Researcher: A lone tryptophan stands out among the leucines and acidic residues of this site, on a DUF5615 family PIN-like protein from the Terrabacteria group.

The target sequence is: MLRLLSDENFNGDIVRGLFLRQPDLDLVRVQDVGLRKVDDQAILDWAANNERILLTHDRATMPDFAYERLARGEQMAGLFVVNDRMPVRQVIDELLLLIDCSEQPEWKGVVLYLPL

The starting nanobody is: QVQLVESGGGLVQPGGSLRLSCAASGSLSNYAAYGWYRQAPGKQRELVAHIIGDRITKYADSVKGRFTISRDNAKNTVYLQMNSLKPEDTAVYYCNERVRVSAGGYYYRAELYDSWGQGTQVTVSS

Backbone model:
Amino acid sequence: MLRLLSDENFNGDIVRGLFLRQPDLDLVRVQDVGLRKVDDQAILDWAANNERILLTHDRATMPDFAYERLARGEQMAGLFVVNDRMPVRQVIDELLLLIDCSEQPEWKGVVLYLPL
Amino acid sequence: QVQLVESGGGLVQPGGSLRLSCAASGSLSNYAAYGWYRQAPGKQRELVAHIIGDRITKYADSVKGRFTISRDNAKNTVYLQMNSLKPEDTAVYYCNERVRVSAGGYYYRAELYDSWGQGTQVTVSS
């Protein structure tokens, strides 16, 4: 089971749909863990310290911050960059595939783009 | 449910190569993982490699750089190319499909189903 963190602007319909399909999903939202309106570097730092893979729609800046962390030798549990134009059903299906068929350590230091 | 049939096993000398094939009874799914597992006598079955959907590949540390998993959707077949074989690679190799199945429209009752082939013996001996 993957341990996930969704950023503040991540589509709530995706999160709700994931929980409908997987009620025991280990996903927390940034806004629910006291990280509301925190900059991207602090979100990545928190995610790394809490061993959570970050879900984001931000393909403009979040990947750059992730790669900067890796270049400094800092830890990252993983980053999934989800295209915000994907149909919600497709995102849920692809995320469930990853949740079902992969293990948390496989994503250390990885930036993955969806659609797959 | 899918049926999986492995082939391509055999006896090979250390340093040799084999290509395992796993023929599926139907189309390969982009919402499944396909894997190769192996079990040596007296050992637990262990993951060798898997391909998630049609592009994400993962390998056990013991086989990285020597084995390559791939899939051919037109032939409904998953392959394991095994190079630089070692005696410790001797095992029965099993093909697996893992897929999420929803039970009658009850989303909270969805389960992961594993389908297994019957296995193919690989023996690496000098």

Modeller: That is the target's Trp107. Numbering runs sequentially along each chain, with no antibody scheme. However believable the structures and binding effects seem, all are computed and none is measured. Each mutant is compared with the parent, the best design so far.

Researcher: What does valine in place of the binder's Lys58 do? That CDR2 lysine rests against target Glu106.

Modeller: The predicted effect is negative. Valine touches target Glu106 and Trp107, and contacts form elsewhere, but binder Tyr31 leaves target Asp93 and binder Ile52 leaves target Cys101. The short, branched side chain may shift how the nanobody sits.

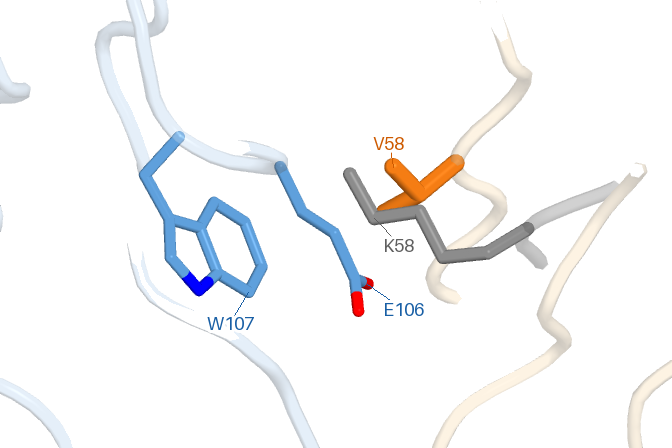
Valine in place of Lys58 beside target Glu106 and Trp107, with the old side chain gray, the new one orange and target residues blue. Throughout, dashed lines are the polar contacts of just the one model drawn; only those that persist from model to model count as bonds in the text.

Researcher: And tryptophan in place of Arg100, in CDR3? On the target, this arginine forms a salt bridge with Asp100, touches Leu96, and hydrogen-bonds to Gln22 and the backbone of Arg21, whose like charge is close.

Modeller: Here the predicted effect is strongly negative, with no reliable bound arrangement. The bulky ring probably fits this largely polar spot poorly.

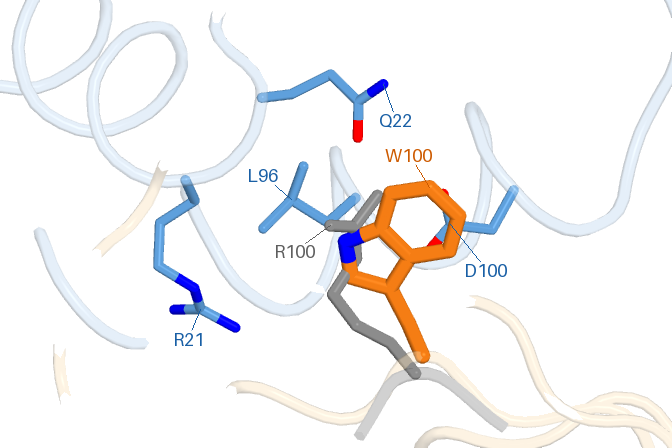
Tryptophan in place of Arg100, with target Arg21, Gln22, Leu96 and Asp100.

Researcher: Binder Arg55, in CDR2, lies against target Leu116. What about leucine in its place?

Modeller: Strongly negative, by prediction. The nanobody no longer has a dependable placement. Pairing two leucines sounds reasonable, but arginine's reach or charge may matter here.

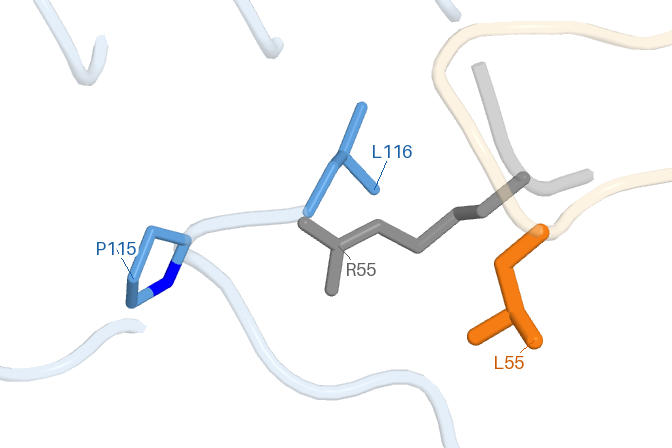
Leucine in place of Arg55, near target Pro115 and Leu116.

Researcher: What about arginine in place of Val99, a CDR3 residue with no lasting target contact?

Modeller: The predicted effect is positive, so Arg99 joins the parent. It makes no lasting contact either, which leaves the gain unexplained.

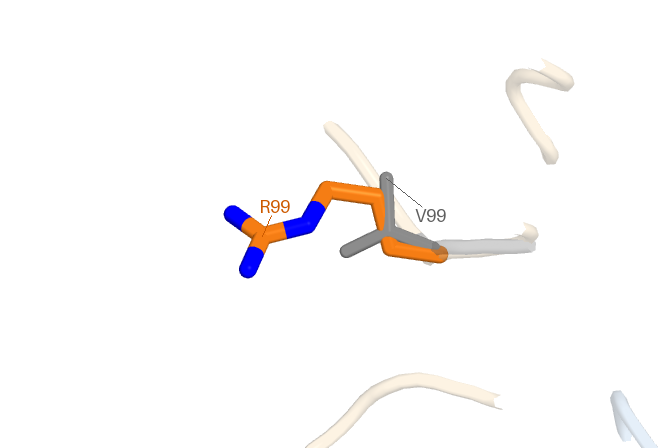
Arginine in place of Val99, with no target residue near enough to draw.

Researcher: Binder Tyr108, in CDR3, touches target Leu20. How does leucine fare in its place?

Modeller: The predicted effect is about neutral, and the parent keeps tyrosine. Leucine gives up the contact, suggesting that it contributes little.

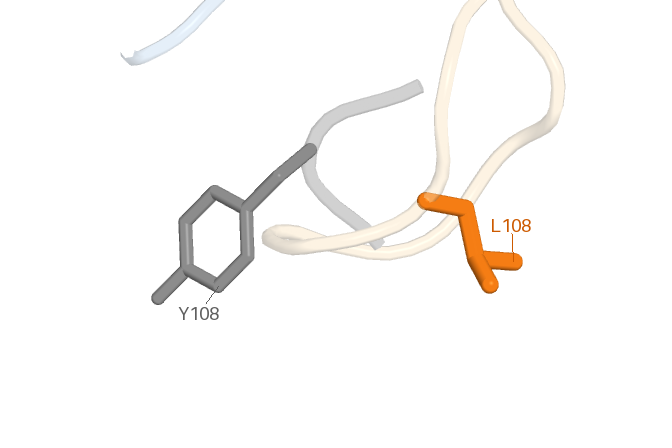
Leucine in place of the binder's Tyr108.

Researcher: And leucine in place of Arg55 on this parent, where the arginine still meets target Leu116?

Modeller: This substitution has a negative predicted effect. Leucine only grazes Leu116, perhaps because it is too short.

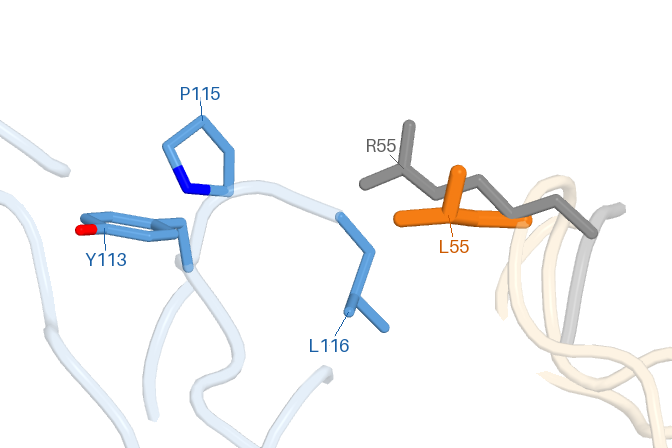
Leucine in place of Arg55, with target Tyr113, Pro115 and Leu116.

Researcher: Suppose the binder has phenylalanine in place of Tyr31, tyrosine in place of Arg55 and tryptophan in place of Arg100. Tyr31, in CDR1, touches target Asp93, and the arginines have the contacts already described.

Modeller: Together their predicted effect is strongly negative. No credible complex emerges. Tryptophan could be enough, given its earlier result alone, but the other substitutions cannot be judged separately.

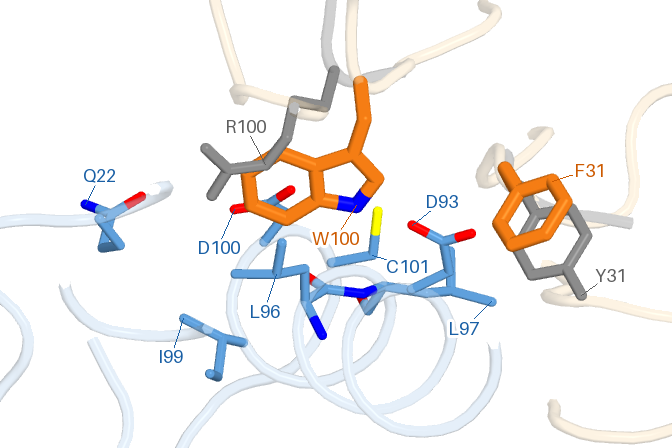
Tryptophan in place of Arg100 and phenylalanine in place of Tyr31, with target residues including Gln22, Asp93 and Asp100.

Researcher: What about isoleucine in place of His50, with glutamine in place of Arg100? The CDR2 histidine only brushes target Cys101 and Glu106, while the arginine holds its polar network.

Modeller: The prediction is strongly negative, and the binder's position becomes uncertain. Glutamine cannot form the salt bridge and isoleucine changes shape and polarity, so either could contribute.

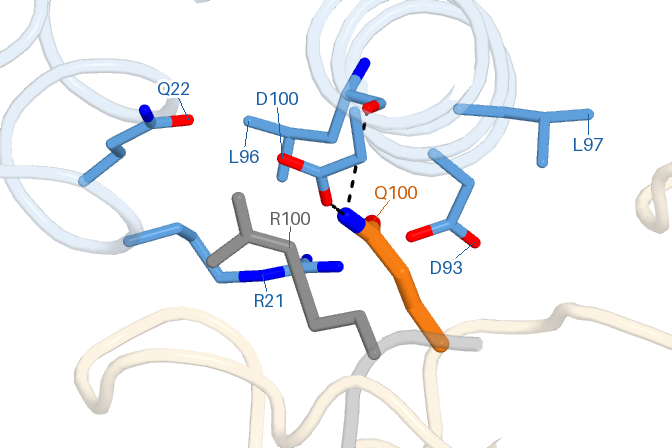
Glutamine in place of Arg100, with target residues including Arg21, Gln22 and Asp100.

Researcher: Binder Ile52, in CDR2, nestles against target Leu97, Cys101 and Ser102. What happens with phenylalanine in its place?

Modeller: A large negative effect is predicted, without a trustworthy docked structure. The space against the target helix is probably too tight for a ring.

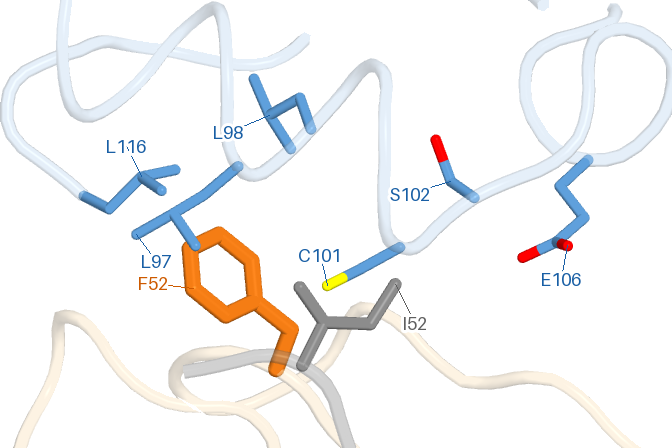
Phenylalanine in place of Ile52, with target residues including Leu97, Cys101 and Ser102.

Researcher: And histidine in place of Tyr31, with asparagine in place of Ile52? That alters the binder's contacts with target Asp93 and the patch around Leu97.

Modeller: This mutant's predicted effect is strongly negative too. It has no convincing placement. Asparagine may be too polar for that patch, though histidine could share the blame.

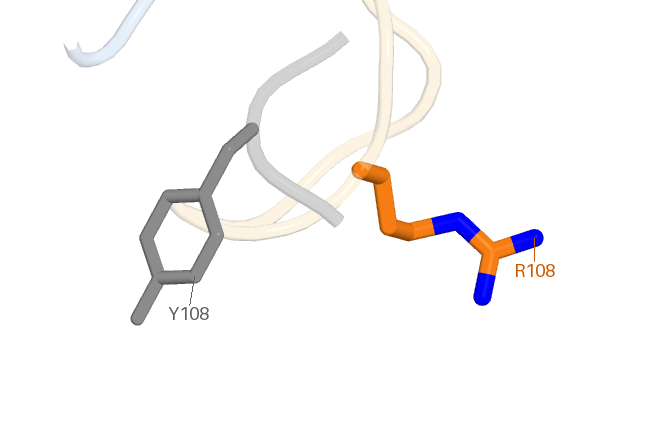
Arginine in place of the binder's Tyr108.

Researcher: That pair runs ahead of the order: before it comes arginine in place of Tyr108, the binder tyrosine that touches target Leu20. How does that compare with the same parent?

Modeller: Its predicted effect is about neutral, so tyrosine stays. Like leucine, arginine holds no steady contact, suggesting a tolerant position. The histidine and asparagine pair therefore starts from an unchanged parent, and is not carried forward either.

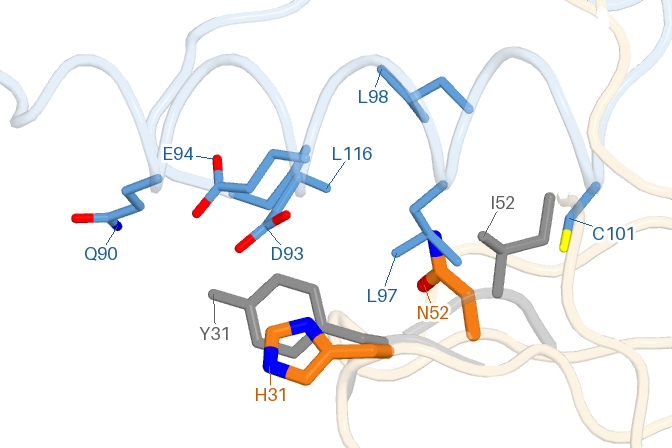
Asparagine in place of Ile52 and histidine in place of Tyr31, with target residues including Asp93, Leu97 and Cys101.

Researcher: What about serine in place of Asn30, with aspartate in place of Arg100? The CDR1 asparagine skims target Leu97, and the arginine pairs with target Asp100.

Modeller: The predicted effect is positive, and both enter the parent. Serine still skims Leu97. Aspartate loses arginine's network and sits near the like charge of target Asp100. Elsewhere, binder Lys58 gains target Trp107 and a hydrogen bond to the Glu106 backbone, and the backbone of binder Ser102 bonds to target Arg21. Binder Ile52 and Arg55 lose target Cys101 and Leu116, respectively. The new contacts may compensate, but neither substitution can be credited alone.

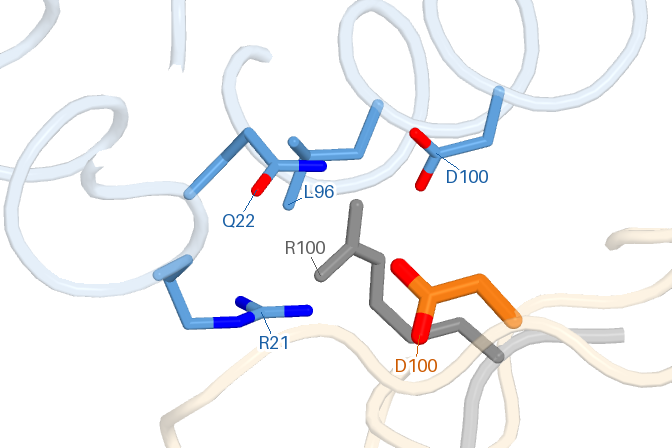
Aspartate in place of Arg100, with target Arg21, Gln22, Leu96 and Asp100.

Researcher: Consider isoleucine in place of Ala33, with glutamine in place of Ala103. The first, in CDR1, sits against target Cys101; the second, in CDR3, hardly reaches target Arg21 and Asp93.

Modeller: The pair has a strongly negative predicted effect, leaving no reliable complex. Crowding at Cys101 is plausible, although glutamine's part is unknown.

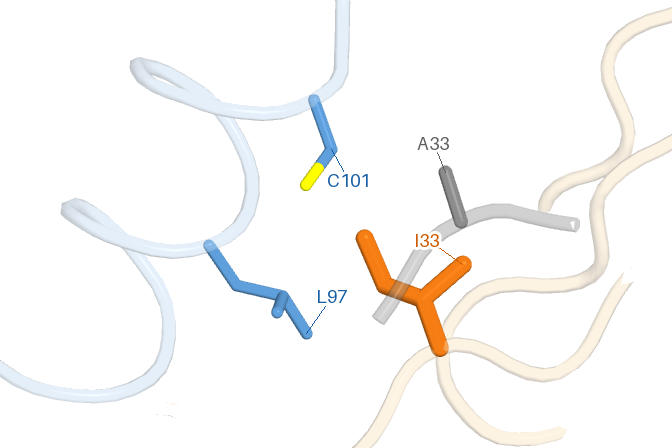
Isoleucine in place of Ala33, beside target Leu97 and Cys101.

Researcher: What if the binder takes asparagine in place of Lys58, arginine in place of Asp100 and serine in place of Arg109? The lysine engages target Glu106 and Trp107, the aspartate faces target Asp100, and Arg109, in CDR3, touches target Pro23.

Modeller: The prediction is positive, and all three carry forward. Asparagine hydrogen-bonds to Glu106, arginine recovers its network, and serine has no steady contact. Binder Ile52 regains target Cys101, while binder Tyr107 takes over from binder Ser102 and Ala110 in bonding to target Arg21. Trading repulsion for a salt bridge probably helps, but that change is not isolated.

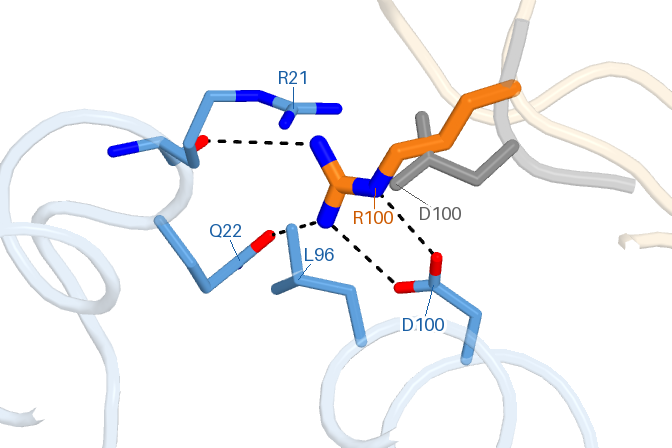
Arginine in place of binder Asp100, with target Arg21, Gln22, Leu96 and Asp100.

Researcher: And serine in place of Tyr31, with arginine in place of Gly53? The tyrosine leans on target Asp93, and the CDR2 glycine just reaches target Leu97.

Modeller: Their predicted effect is negative. Arginine forms a salt bridge with target Glu94 and lies against Leu97, but serine loses Asp93 and only grazes Leu97. Binder Ile52 leaves target Ser102, and binder Tyr107 loses its bonds to target Arg21. Those losses seem to outweigh the new bridge.

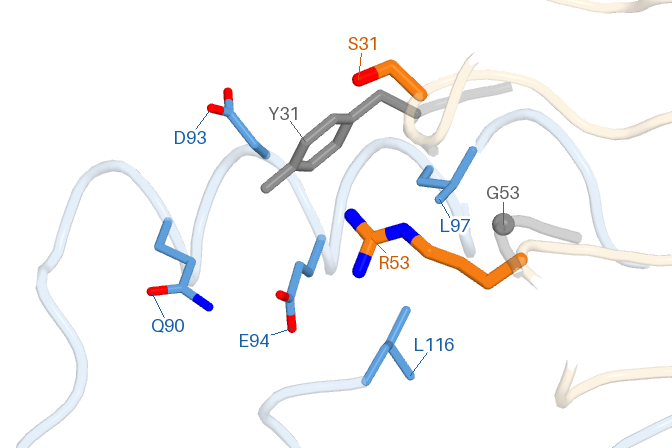
Serine in place of Tyr31 and arginine in place of Gly53, with target residues including Asp93, Glu94 and Leu97.

Researcher: Binder Asn58 touches and hydrogen-bonds to target Glu106. What does phenylalanine do in its place?

Modeller: A positive effect is predicted, and it is kept. The ring lies against target Glu106 and Trp107. That broader surface may repay the lost hydrogen bond, along with binder Tyr107's lost contacts to target Arg21 and Arg89. Valine reaches the same pair but offers less surface.

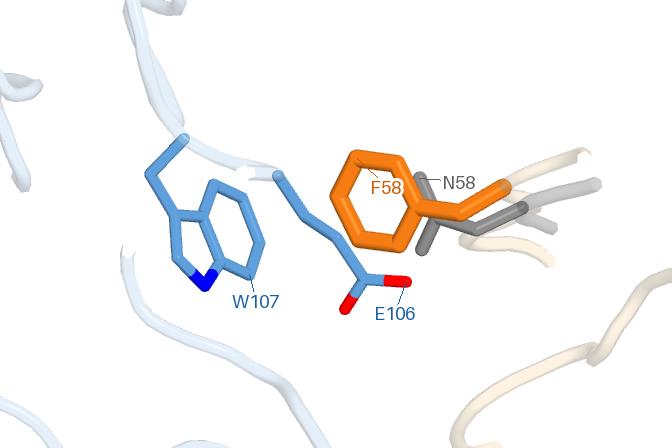
Phenylalanine in place of Asn58, beside target Glu106 and Trp107.

Researcher: Which design is best overall?

Modeller: This last mutant, which differs from the start by Ser30, Phe58, Arg99 and Ser109. Their combined predicted effect is strongly positive, and the interface is modelled with confidence.

Its sequence is: QVQLVESGGGLVQPGGSLRLSCAASGSLSSYAAYGWYRQAPGKQRELVAHIIGDRITFYADSVKGRFTISRDNAKNTVYLQMNSLKPEDTAVYYCNERRRVSAGGYYYSAELYDSWGQGTQVTVSS

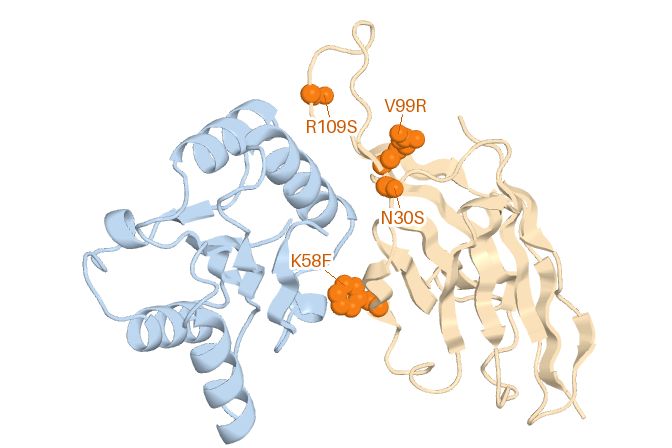
The final complex, with the target pale blue, the binder pale orange and side chains that differ from the start as orange spheres.

Researcher: So what does this target want from a binder?

Modeller: The predictions favor compact nonpolar side chains against its helix: binder Ala33 at target Cys101, and binder Ile52 across target Leu97, Cys101 and Ser102. Around target Trp107 they favor hydrophobic cover from binder Ile56 and an aromatic ring at 58. Binder Tyr31 covers target Asp93, and binder His50 hydrogen-bonds to target Glu106. Binder Arg98 and Leu112 meet target Asp100, though they, like Ile56, are never varied.

At binder position 100, arginine makes the richest polar network, although aspartate is tolerated alongside Ser30. Arginine is also preferred to valine at 99 and to leucine at 55, while 108 is forgiving. The predictions argue against tryptophan at 100, phenylalanine at 52 and valine at 58. Less certainly, since these come with other substitutions, they discourage enlarging Ala33, making position 52 polar or replacing Tyr31.